# Tuning a minibinder against a bacterial DUF433 protein

The target is a bacterial DUF433 domain-containing protein.

Target sequence: MRTETATHIWLDDRGVAWIDETNVKVTEVVLDKLAHGSSPEEIHFQYPHLSLSQIYAALAYYHDHQVDLDAQIERGARDYQSLKSQAGETPLQKRLRAMGKLP

Starting minibinder: SKKLSKEEILQLAKELVEEFIQFGFPDESYRNIFKRFEEAIEKGDPAAKKILKRLLKAYFLMEGFSPEEAEKNAEEIVKLWQ

Every structure and binding change here is computed by a model that judges predicted interfaces; nothing is measured.

## Round 1

Q: What does Asn32 to Tyr do in the binder's second helix?

A: It is predicted to stabilize the complex and joins the working design. Asparagine only grazes target His49, whereas tyrosine rests against it, probably helped by its broad ring.

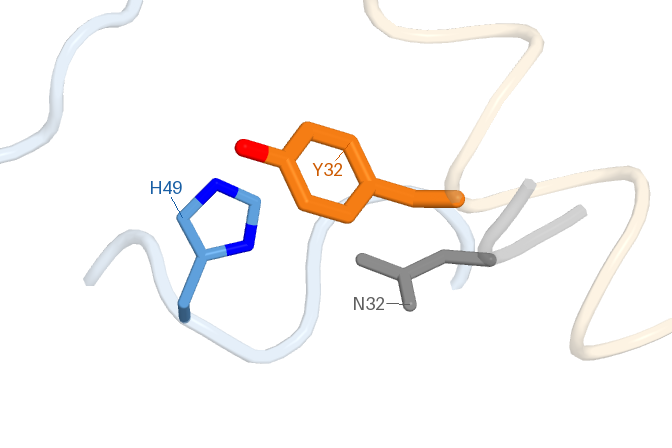
Asn32 to Tyr beside target His49, with the old side chain gray, the new one orange and target residues blue. Only one of the repeated predictions is pictured each time, with dashes for its possible hydrogen bonds; some don't hold up in repeat predictions, and the text doesn't count them.

## Round 2

Q: What about Asp27 to Phe in a loop, with Ser29 to Leu in helix 2?

A: The pair brings a predicted gain and is kept. Phenylalanine hardly meets target Glu28, but removes a negative charge beside it. Leucine retains serine's contacts and adds packing against target Val24 and Glu28. Either change could be responsible.

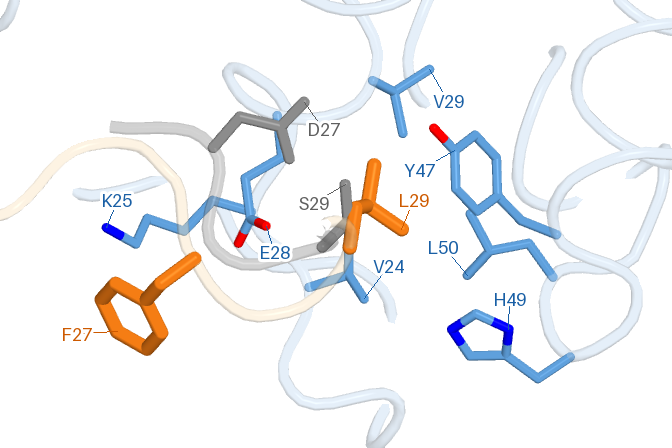
Asp27 to Phe and Ser29 to Leu near target Val24, Glu28 and Tyr47.

## Round 3

Q: How does Glu19 to Asp fare in helix 1?

A: Predicted stability is about the same, so Glu19 stays. The shorter acid loses the salt bridge to target Lys84, but still hydrogen-bonds to target Thr90 and now touches Leu92, perhaps compensating.

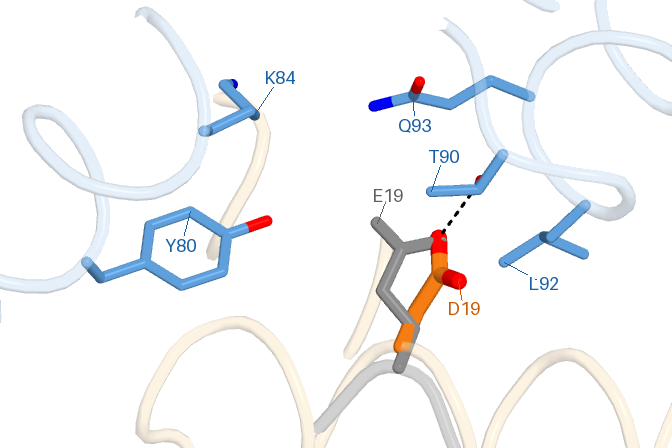
Glu19 to Asp near target Lys84, Thr90 and Leu92.

## Round 4

Q: What follows from Phe23 to His, also in helix 1?

A: The complex is predicted to be destabilized, and Phe23 remains. Histidine still meets target Tyr80, Leu83 and Lys84 but misses Ala87 and Thr90, while binder Glu19 loses its salt bridge. The smaller, more polar ring seems to cover this patch less well.

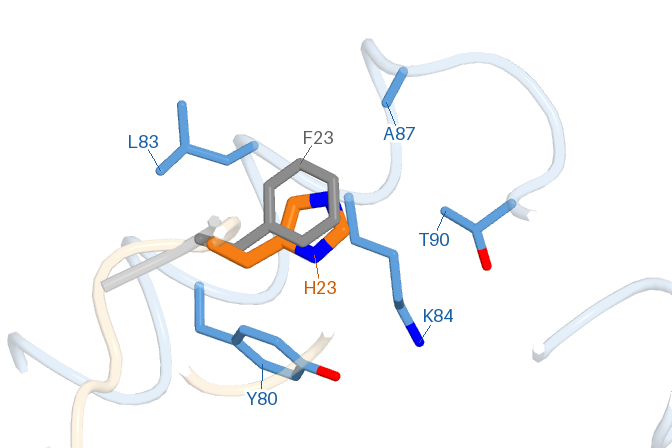
Phe23 to His among target Tyr80, Leu83, Lys84, Ala87 and Thr90.

## Round 5

Q: Does Glu76 to Asn in helix 4 matter?

A: The prediction hardly moves, leaving the working design unchanged. The neutral amide gives up a salt bridge to target Lys101, suggesting that this pairing is dispensable.

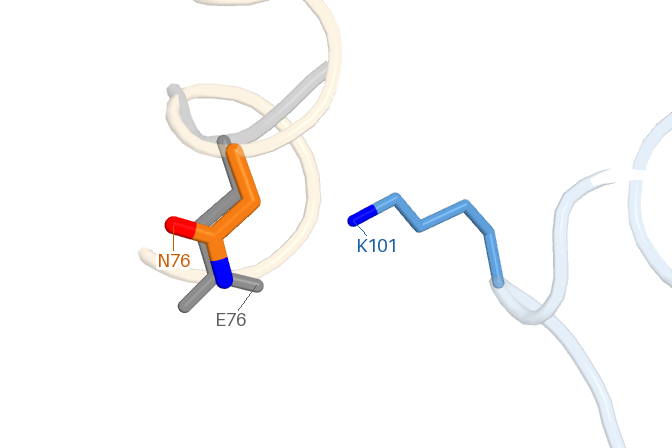
Glu76 to Asn beside target Lys101.

## Round 6

Q: What happens with Leu16 to Ile in helix 1?

A: Predicted stability holds level, and Leu16 stays. Both hydrophobic isomers lie against target Leu92, apparently serving equally well.

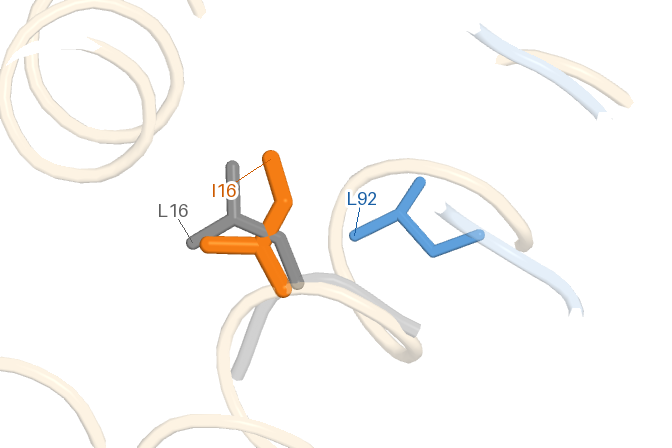
Leu16 to Ile beside target Leu92.

## Round 7

Q: How does helix 3 take Arg54 to Tyr?

A: The result is a predicted loss, so arginine stays. It forms a salt bridge with target Asp32 and a hydrogen bond with Ser38. Tyrosine instead hydrogen-bonds to target Asp32 and Tyr47, which apparently cannot make up for the missing charge.

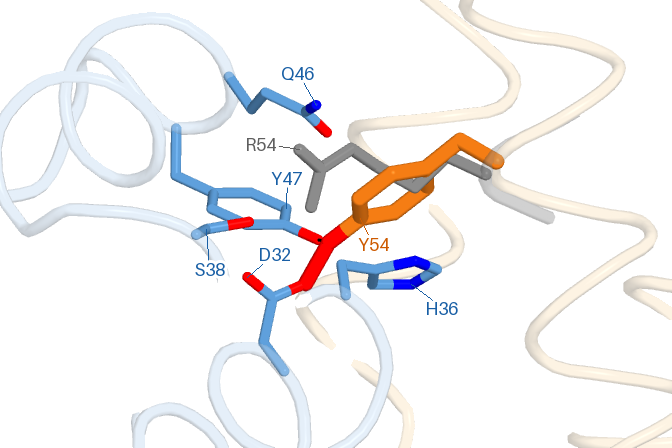
Arg54 to Tyr near target Asp32, Ser38 and Tyr47.

## Round 8

Q: What if Phe27 to Met in the loop accompanies Ile77 to Asn in helix 4?

A: A large predicted loss rules the pair out. Binder position 27 makes little contact either way. Ile77, however, nestles against target Met99 and Lys101, and polar asparagine only skims the lysine. That lost packing is the likelier cause, though it is not isolated.

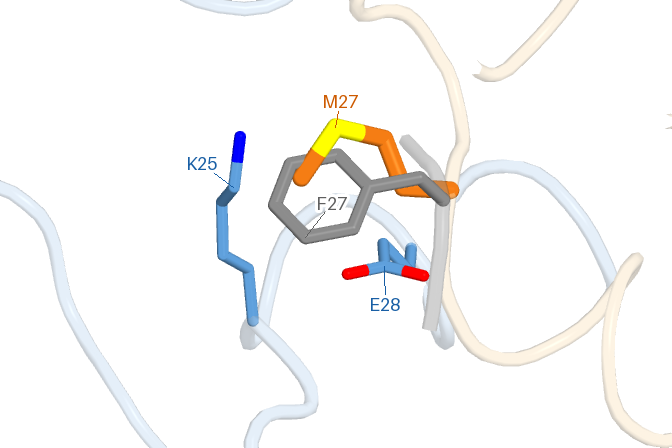
Phe27 to Met near target Lys25 and Glu28.

## Round 9

Q: How do Asn73 to Trp and Ile77 to Ala combine in helix 4?

A: They are predicted to destabilize the complex sharply and are dropped. Tryptophan adds packing against target Lys101 and Pro103, but little alanine surrenders isoleucine's hold on Met99 and Lys101. As in round 8, binder Phe60 loses target Leu96 and Lys101, suggesting a disturbed hydrophobic cluster.

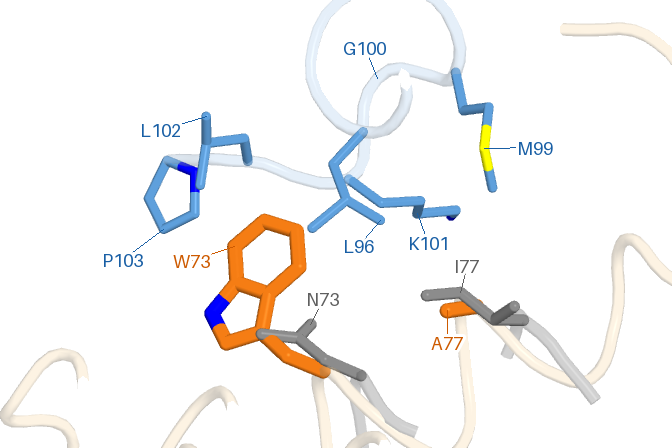
Asn73 to Trp and Ile77 to Ala near target Met99, Lys101 and Pro103.

## Round 10

Q: What do Leu12 to Lys and Phe20 to Val do in helix 1?

A: The predicted loss is large, and neither is kept. Where leucine leaned on target Arg95, lysine brings a like charge. Valine still touches target Tyr80 but offers less surface than phenylalanine. Repulsion, reduced bulk or both may be to blame.

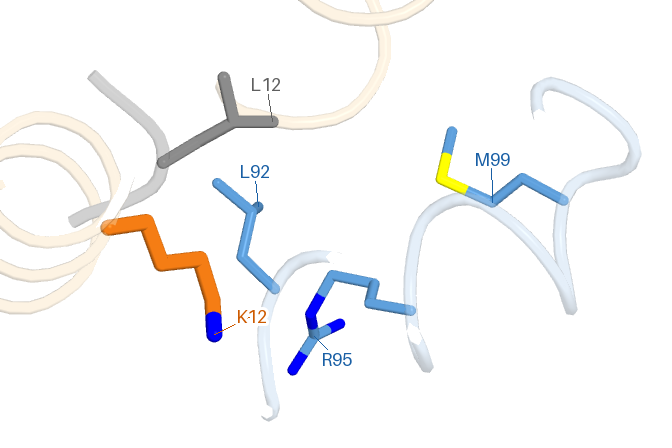
Leu12 to Lys near target Leu92, Arg95 and Met99.

## Round 11

Q: What about Phe23 to Gln in helix 1?

A: It is predicted to destabilize the complex and is set aside. Of the target patch under phenylalanine, glutamine touches only Tyr80, and binder Glu19 again loses its bridge to target Lys84. As with histidine, a polar side chain seems a poor substitute.

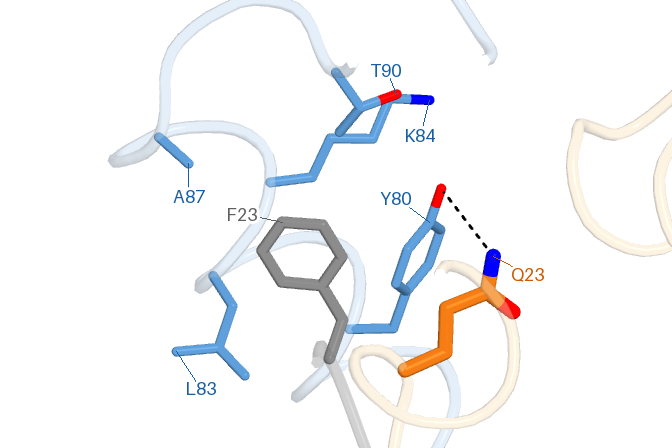
Phe23 to Gln near target Tyr80, Leu83 and Lys84.

## Round 12

Q: What comes of Arg54 to Pro in helix 3 plus Glu76 to Trp in helix 4?

A: Together they give a predicted loss and are discarded. Proline forfeits arginine's bonds to target Asp32 and Ser38 and may strain the helix. Tryptophan trades a salt bridge for packing against target Met99 and Lys101, contacts that binder Ile77 loses. Either replacement could be costly.

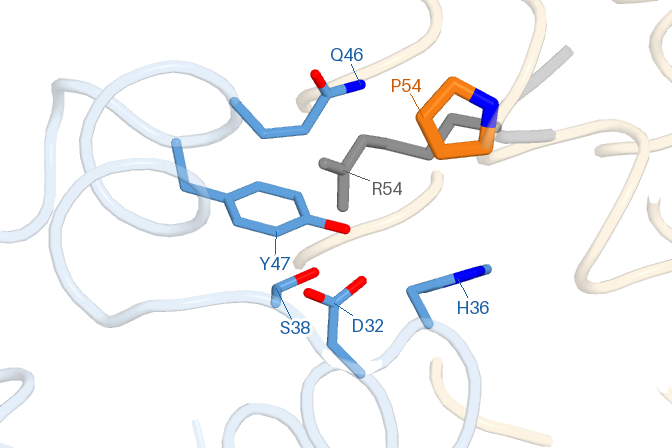
Arg54 to Pro near target Asp32, His36, Ser38 and Gln46.

## Round 13

Q: How does Phe27 to Asp in the loop fare with Tyr59 to Phe in helix 3?

A: Strong destabilization is predicted, so the working design stands. Phe59 keeps tyrosine's contacts with target Leu92 and Leu96 and adds Leu102. Asp27 finds no lasting partner, and binder Glu28 and Leu29 lose backbone hydrogen bonds to the target's Glu28. The restored negative charge may unsettle this region, but the lost hydroxyl could also matter.

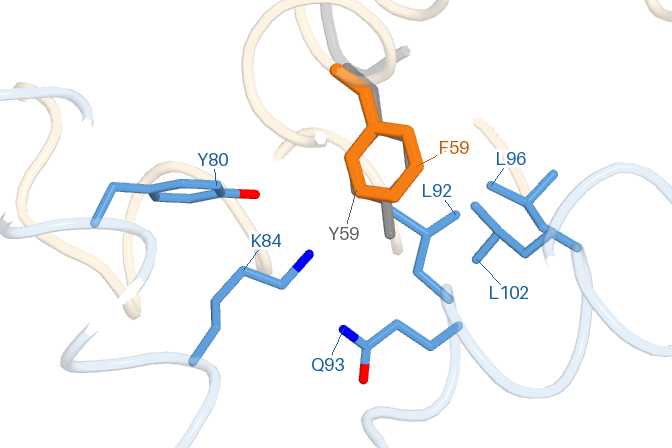
Tyr59 to Phe among target Leu92, Leu96 and Leu102.

## Round 14

Q: What about Ile33 to Leu in helix 2, Phe65 to Leu in a loop and Leu80 to Gln in helix 4?

A: The trio is predicted to stabilize the complex and enters the working design. Its own contacts do not explain why: position 33 still meets target Tyr47, position 65 loosens its contact with target Leu102, and position 80 still only brushes target Met99.

The benefit may be indirect. Binder Tyr59 gains a hydrogen bond to target Lys84, and binder Phe60 now reaches target Leu102.

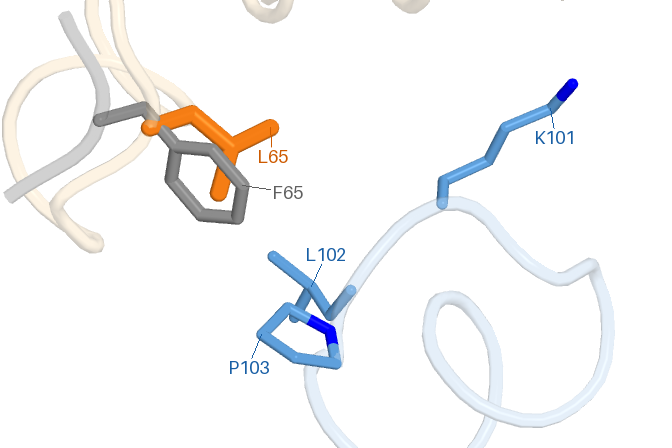
Phe65 to Leu near target Lys101, Leu102 and Pro103.

## Round 15

Q: What is the effect of Glu15 to Pro in helix 1 with Leu61 to Phe in helix 3?

A: The prediction is essentially a tie, and neither carries forward. Proline keeps contact with target Leu92 but lacks glutamate's salt bridge to Arg95. Phenylalanine sits against target Ala35, as leucine does.

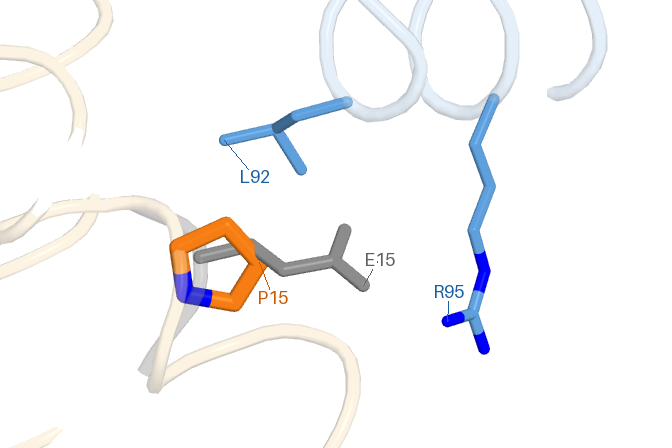
Glu15 to Pro near target Leu92 and Arg95.

## Round 16

Q: What does Arg54 to Phe do in helix 3?

A: It produces a predicted loss, so Arg54 remains. In the working design, arginine now pairs with target Asp32 and Glu42 and hydrogen-bonds to Ser38. Phenylalanine merely rests against target Asp32 and His36, again suggesting that this acidic site favors a positive charge.

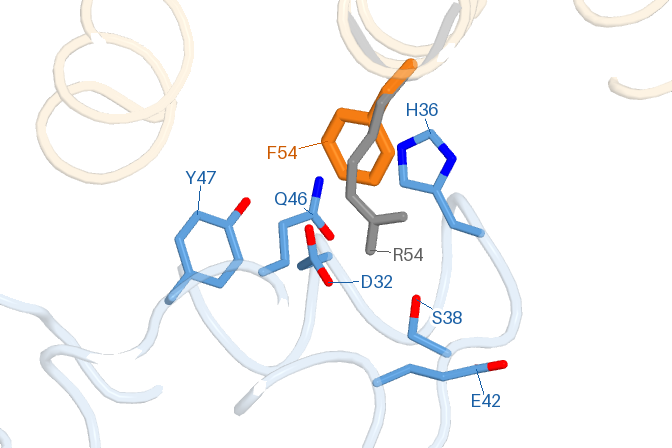
Arg54 to Phe near target Asp32, His36, Ser38 and Glu42.

## Round 17

Q: How do Tyr59 to Phe in helix 3 and Leu65 to Met in the following loop fare?

A: They are predicted to destabilize the complex and are not adopted. Without its hydroxyl, position 59 loses the hydrogen bond to target Lys84, though it gains contact with Leu102. Position 65 stays marginal, while binder Glu63 loses its hydrogen bond to target Gln93. The hydroxyl is a plausible cause, but Tyr59 to Phe is never tested alone.

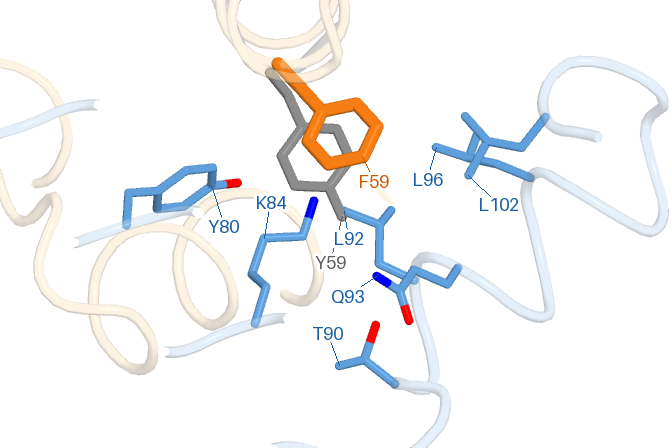
Tyr59 to Phe near target Lys84, Gln93 and Leu102.

## What this target wants from a binder

The best design is the one from round 14, with a large predicted gain over the start. It carries Asp27 to Phe, Ser29 to Leu, Asn32 to Tyr, Ile33 to Leu, Phe65 to Leu and Leu80 to Gln.

Final sequence: SKKLSKEEILQLAKELVEEFIQFGFPFELYRYLFKRFEEAIEKGDPAAKKILKRLLKAYFLMEGLSPEEAEKNAEEIVKQWQ

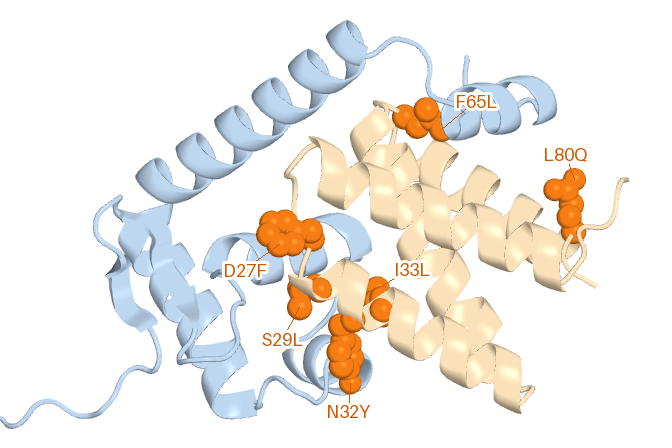
The final complex, with the target pale blue, the binder pale orange and side chains that differ from the start as orange spheres.

Single replacements give the clearest lessons. The predictions favor a nonpolar ring at binder position 23, covering target Tyr80, Leu83, Lys84 and Ala87. They also favor arginine at binder position 54, facing target Asp32 and Glu42, and tyrosine at binder position 32, against target His49.

More tentatively, combined replacements favor binder Leu29 against target Val24 and Tyr47, an uncharged binder position 27, hydrophobic binder Ile77 against target Met99 and Lys101, and the hydroxyl of binder Tyr59 near target Lys84. Binder positions 15, 16, 19, 61 and 76 each tolerate a replacement, so not every salt bridge appears essential.

The predictions argue against polar side chains at binder position 23 and neutral rings at 54. They also caution against small or polar residues at binder position 77, and against like charges beside target Glu28 or Arg95.